Engineer: How does a nanobody grip a surface where greasy and aromatic side chains lie among lysines, arginines and acids? It has to cover the first kind without stranding the charges, and that is the problem on this DUF488 domain-containing protein.
The target is: MVNFKTIGYGGRDSNSLIKALKEMNAEAVIDVRHKPYCGWNRDFCGEVLKDKLAAEGIDYLWISDLGNMSRDINKIKLVNEARGIEKVLSVATQYEYDTVVLLCAEADEKKCHRSYVRDKLAAAVNLPSFHPV
The starting nanobody, numbered sequentially along the chain, is: QVQLQESGGGSVQAGGSLRLSCVASGSSYTPDIMDWYRQAPGKQRELVAGITESGRTPYGDFVKGRFTISRDNAKNTVYLQMDSLKPEDTAVYYCAAISLDEWDPDDTYWGHGTQVTVSS

Predicted starting complex, target first:
């Protein structure tokens, strides 16, 4: 059964992010940022991050459907939650990932939508009607 | 947008081999995931093999070690080496590319397919 974890790159450089991902046994990183851009460190921009993770044997996928369009953390509004959840579950099943880590910017999980997404994915995997692919 | 061109299909006797190629073109970005699917008449499309950027290669259960997928990122090309072919492998084989970029989250691009026919 696939395991979903979360991470934020806030307060890290790319080396410490990669170290944390390896300690978590991450096989894939799902970027849930609305935009895969970081103005203060180019290493966290999607294309650069993808290459760095691939060099470490970690797949990177940006799924904009799971991006939060709300600026109010108490009012999460994802671009297309149902489609994003389905896509993550399909990819995780087809490529047999055991550990998938959801990534966003904020160091504090409580200031980011990634735990909401993780909980939705965990709930969907446990449904009796869950059929990968 | 991404365009996929399959090649290498044809007719072969049972026990023979074929090598399929799929070249991705049409834009400057590389698809994140590239797969081979097949569809026989009256059957549903099924995964033959997939390959991720990190090198994970899931195979359909029916493959049983007879097929090998590989990827040449410099050429944006995915290969399917098919050995020990059986009449049951007769199908149209499709290349699929999945890009999870920001513009279209349902971004599976399909080739038009290449016929593989295996005679007994």

Analyst: Every structure here, and every gain, loss or tie, is a computed estimate and not a measurement. At the start, CDR1 meets the target's K50, L61, V91, Q94 and Y95. CDR2 reaches the strand residue D59 and the stretch from Y95 to Y97, while CDR3 lies by L61, W62 and K87.

Engineer: In CDR3, the backbone of P105 hydrogen-bonds to the target's K87. What does P105E do?

Analyst: Predicted binding is essentially unchanged, so the starting design remains the template, the best so far. The glutamate only grazes the target's R83, forming no salt bridge, and this position no longer bonds to K87.

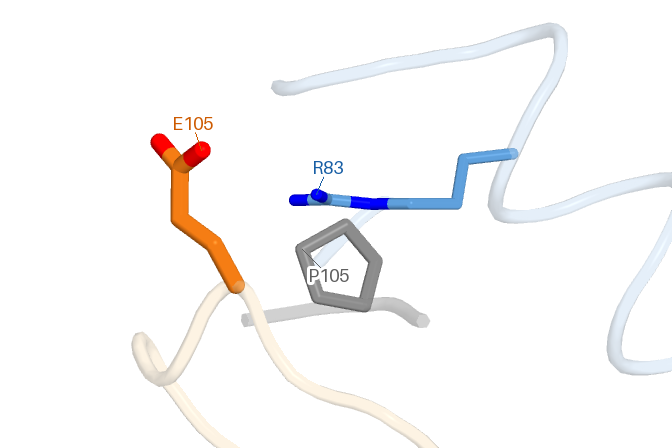
P105E near the target's R83, with the old binder laid onto the new pose; the old side chain is gray, the new one orange and target residues blue. Dashes in these pictures mark polar contacts in a single prediction; the discussion ignores those that don't recur across predictions.

Engineer: Next door, D104 has no lasting contact with the target. What about D104T?

Analyst: Predicted binding is improved, and this variant becomes the template. The threonine makes no regular contact either, so contacts don't explain the gain. Removing a charge from an acidic loop may change how it settles.

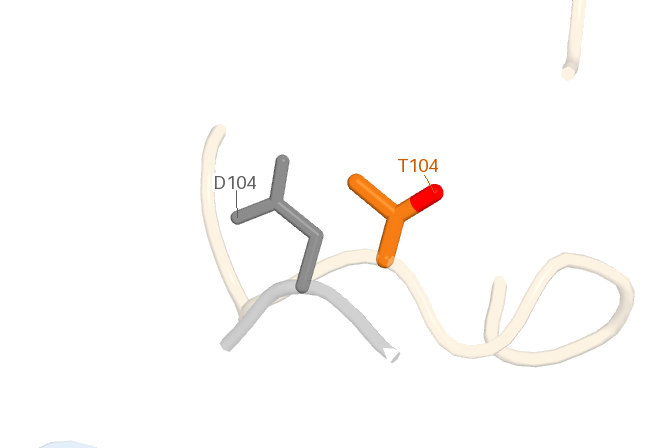
D104T, with the old binder laid onto the new pose and no target residue close enough to draw.

Engineer: I33 in CDR1 rests against the target's L61 and Y95. How does I33N fare?

Analyst: It is predicted to bind more weakly. Asparagine touches Y95 and hydrogen-bonds to it, but leaves L61. The binder's T30 also loses its backbone bond to the target's K50, and its L100 leaves W62. A polar amide is probably poor cover for this hydrophobic patch.

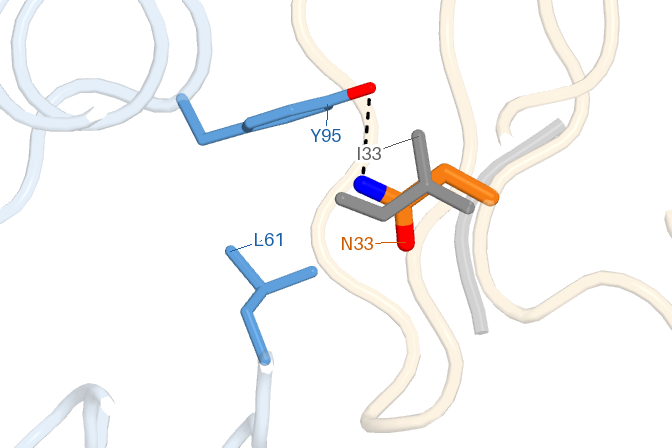
I33N with the target's L61 and Y95.

Engineer: The binder's P58, in CDR2, sits against the target's Q94 and Y95. And P58A?

Analyst: That swap is strongly favored by the calculation and joins the template. Alanine touches the same two residues, so no new partner accounts for it. Perhaps losing the proline ring relaxes the backbone or lets it sit closer to the target helix.

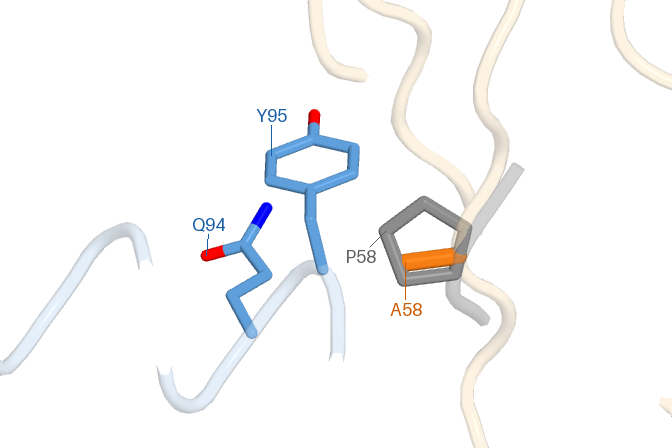
P58A with the target's Q94 and Y95.

Engineer: The binder's G50 brushes the target's Y95, and its E102 brushes W62. What comes of G50S+E102T?

Analyst: Predicted binding stays about level, and the template stands. Serine lies against Y95 and hydrogen-bonds to it, while threonine skims K87. Some contacts appear elsewhere, but the binder's D35 loses its bonds to Q94 and Y95, so gains and losses may cancel.

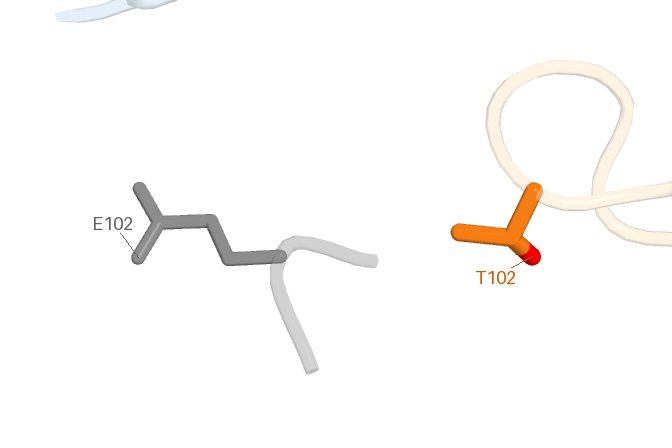
E102T, with the old binder laid onto the new pose and no target residue within drawing range.

Engineer: The binder's D32 forms a salt bridge with the target's K50 and touches L61, while its I51 bonds to Y95 through the backbone. What happens with D32W+I51W?

Analyst: Predicted binding is reduced. W32 lies against K50 and L61 but cannot pair with the charge, and W51 keeps the backbone bond. The binder's D106 gains contacts with I63 and S64, while L100 comes off L61. The missing salt bridge is a plausible cause, though either bulky ring could contribute.

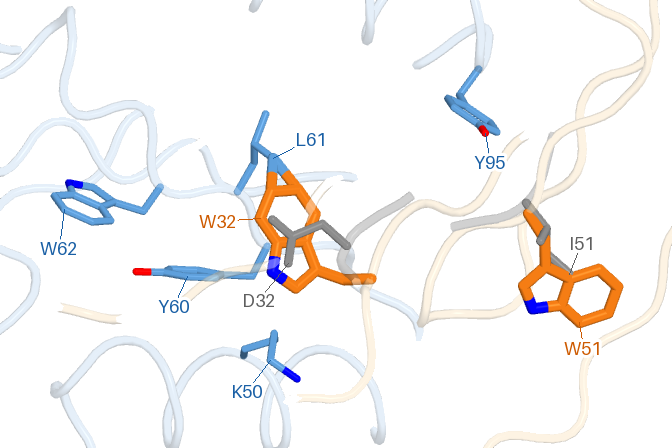
D32W+I51W with the target's K50, Y60, L61, W62 and Y95.

Engineer: In this template, I33 covers the target's L61, V91 and Y95. D106 in CDR3 salt-bridges to K87 but also sits near the target's acidic D65. How about I33L+D106N?

Analyst: The calculation has no real preference, so neither is kept. Leucine holds V91 and Y95 but not L61, and the binder's L100 picks up V91. Asparagine disengages, giving up an attraction and a repulsion together. Position 33 seems to accept another hydrophobic residue, at least in this pairing.

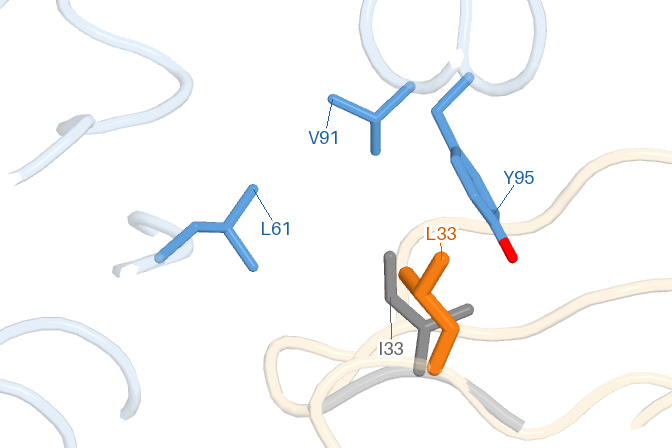
I33L with the target's L61, V91 and Y95.

Engineer: Neither W103 nor D107 in CDR3 makes a persistent contact. What does W103T+D107Y give?

Analyst: This variant is predicted to bind more tightly, and both swaps enter the template. T103 makes a backbone hydrogen bond to the target's R83. Y107 hydrogen-bonds to E86 and leans on K87, which the binder's L100 now engages too. Tyrosine plausibly suits this helix, offering a ring to the lysine's hydrocarbon stem and a hydroxyl to the acid, but this pair alone cannot apportion credit.

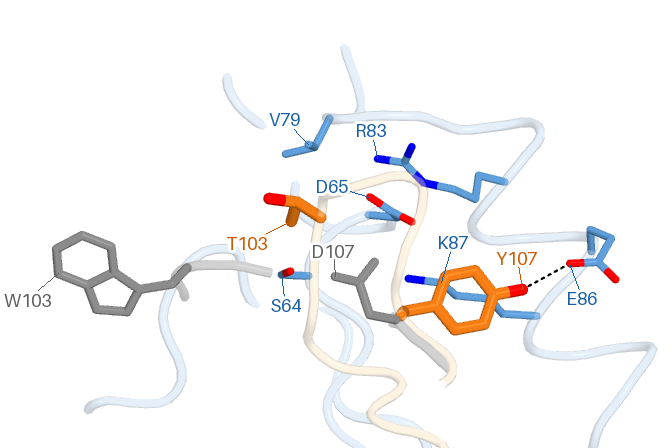
W103T+D107Y with the target's S64, D65, V79, R83, E86 and K87.

Engineer: The binder's S54 touches the target's G57 and bonds to D59 through both backbone and side chain. What of S54T?

Analyst: Predicted binding is unchanged, and serine stays. Threonine preserves both bonds and adds contact with the target's A54, I58 and D59. The shared hydroxyl may be what counts, since the extra methyl brings no evident benefit.

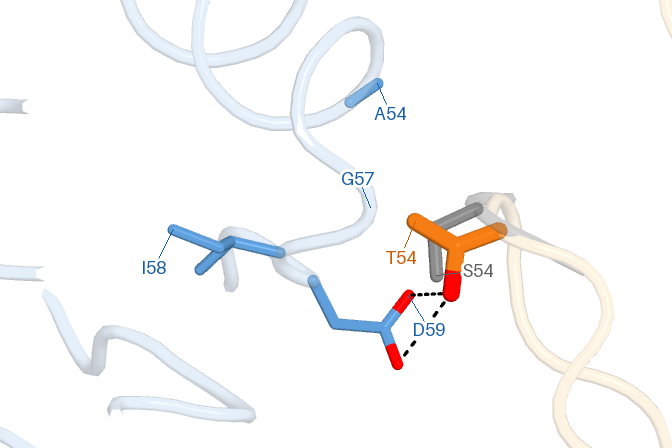
S54T with the target's A54, G57, I58 and D59.

Engineer: The binder's E53 salt-bridges to the target's K50, close to the like-charged D51. Its L100 touches L61 and K87, with a backbone bond to the latter. What about E53L+L100I?

Analyst: It comes out roughly even in the calculation and is not carried forward. L53 lies against the target's K50 and A54, shedding both salt bridge and repulsion, while I100 loses its hold. The pose shifts, with the binder's I33 trading V91 for L61 and D101 leaving W62 and S64, so neither swap can be called neutral alone.

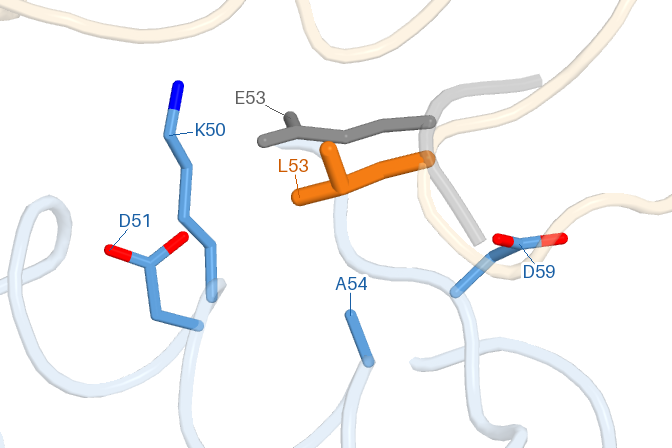
E53L with the target's K50, D51, A54 and D59.

Engineer: Back at the binder's G50, with its light touch on Y95, what does G50N do?

Analyst: It is heavily disfavored by the calculation. The complex has no reliable predicted arrangement, leaving no new contacts to interpret. There may be room here for serine but not for an amide.

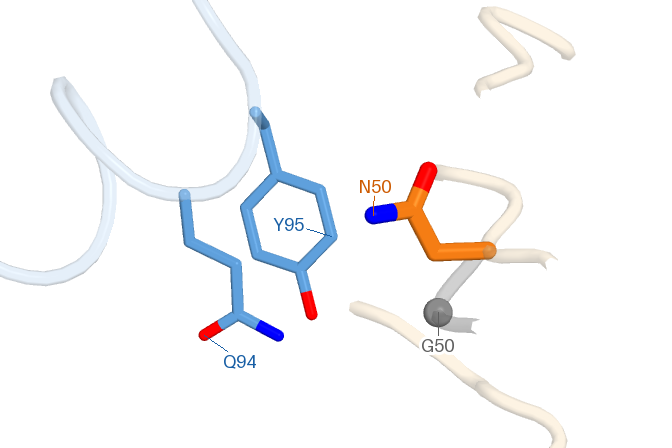
G50N with the target's Q94 and Y95.

Engineer: T103 has its backbone bond to the target's R83, which P105 just grazes. And T103Q+P105W?

Analyst: The pair is predicted to bind more weakly. Glutamine retains the bond and tryptophan reaches K87, while the binder's R56 stops resting on Y95. Larger side chains may disturb the loop, but the contacts single out neither swap.

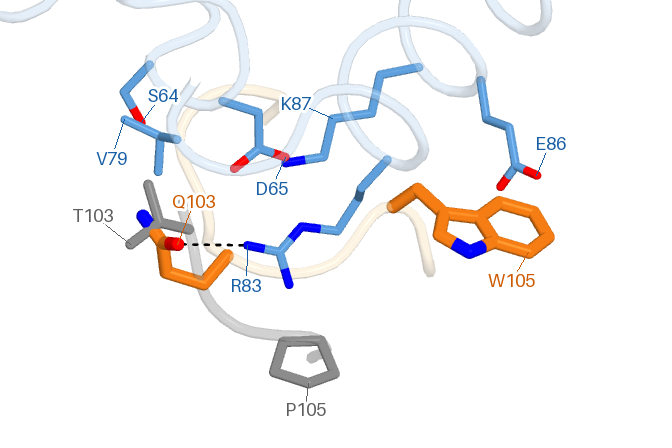
T103Q+P105W with the target's S64, D65, V79, R83, E86 and K87.

Engineer: What about T103V alone, at that same link to R83?

Analyst: Predicted binding hardly moves, and threonine is retained. Valine, similar in shape, makes the same backbone bond, suggesting that the hydroxyl is dispensable.

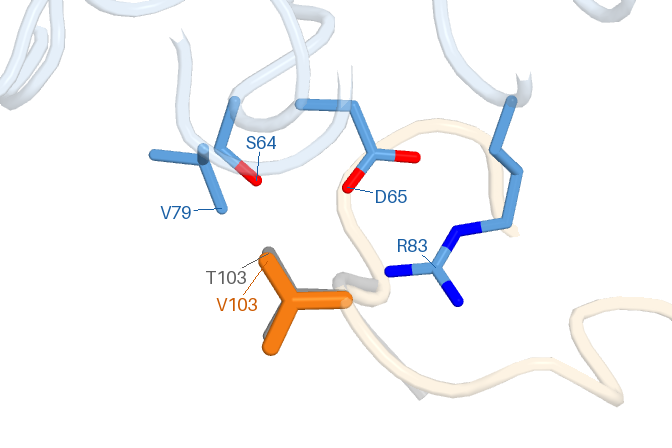
T103V with the target's S64, D65, V79 and R83.

Engineer: Y107 bonds to the target's E86 and leans on K87. How does Y107V compare?

Analyst: Predicted binding is reduced. Valine loses the E86 bond and only skims K87, although the binder's L100 gains V91. This isolated swap supports a real contribution from tyrosine, probably through its reach and hydroxyl.

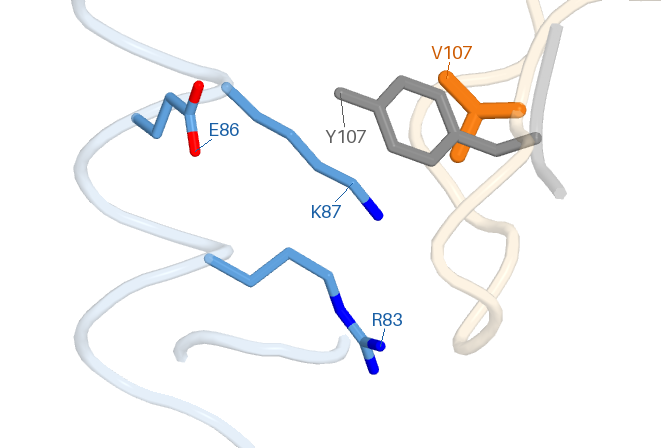
Y107V with the target's R83, E86 and K87.

Engineer: And G50P, replacing the binder's glycine at the edge of Y95?

Analyst: It is predicted to bind far more weakly, and no dependable pose emerges. Proline adds bulk and removes a backbone hydrogen-bond donor. Taken with serine and asparagine, this suggests that only very small residues fit.

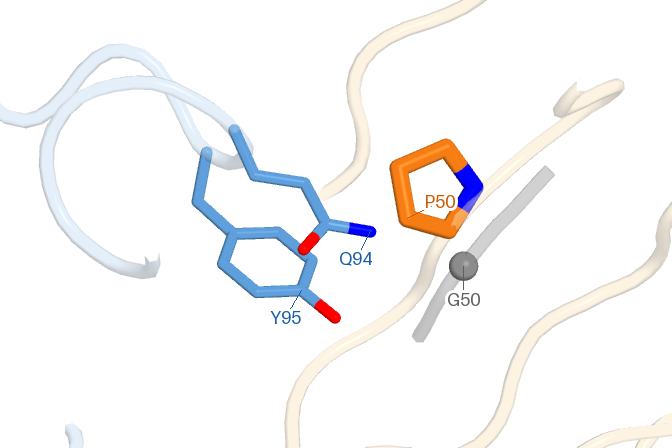
G50P with the target's Q94 and Y95.

Engineer: The binder's M34 makes glancing contact with Y95, and its A58 sits against Q94 and Y95. What does M34L+A58L do?

Analyst: It is disfavored by the calculation, so the template stands. L34 loses touch with the target. L58 keeps both partners, but the binder's framework residue L47 comes off Q94. Crowding at 58 would fit alanine's advantage over proline, though M34L may share the blame.

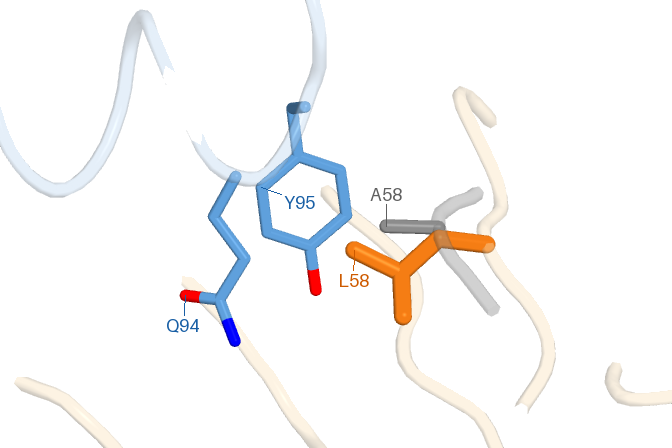
A58L with the target's Q94 and Y95.

Engineer: Which design comes out best overall?

Analyst: The one carrying P58A+W103T+D104T+D107Y. It is predicted to bind far more tightly than the start, with a confidently modelled interface.
Its sequence is: QVQLQESGGGSVQAGGSLRLSCVASGSSYTPDIMDWYRQAPGKQRELVAGITESGRTAYGDFVKGRFTISRDNAKNTVYLQMDSLKPEDTAVYYCAAISLDETTPDYTYWGHGTQVTVSS

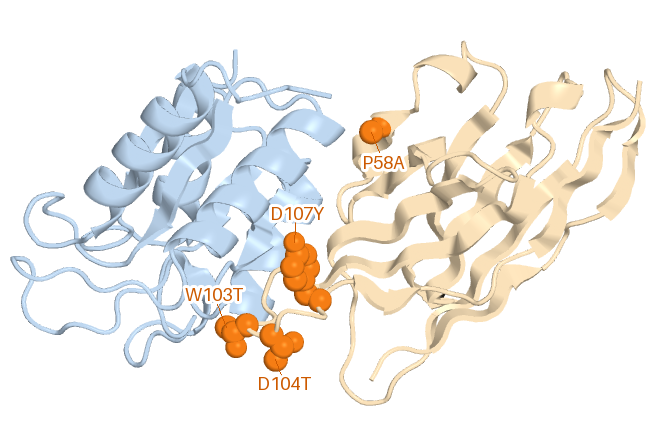
The whole final complex, with the target pale blue, the binder pale orange and side chains that differ from the start as orange spheres.

Engineer: So what does this target want from a binder?

Analyst: The predictions favor a close fit around the target's Q94 and Y95: a hydrophobic residue at binder position 33, alanine at 58, and glycine or perhaps serine at 50. Polar contacts surround this patch. The binder's D35 bonds to Q94 and Y95, the hydroxyls at 52 and 54 to D59, and R56 pairs with E27, though of these only 54 is varied. D32 and E53 pair with the target's K50, with D32 looking the more worth keeping.

In CDR3, where L100 covers the target's L61 and K87, the predictions favor tyrosine at 107 for E86 and K87, threonine over aspartate at 104, and a compact threonine or valine at 103, whose backbone meets R83. They argue against asparagine at 33, asparagine or proline at 50, and valine at 107. Less certainly, since those swaps come in pairs, they also discourage added bulk at 32, 51, 58, 103 and 105.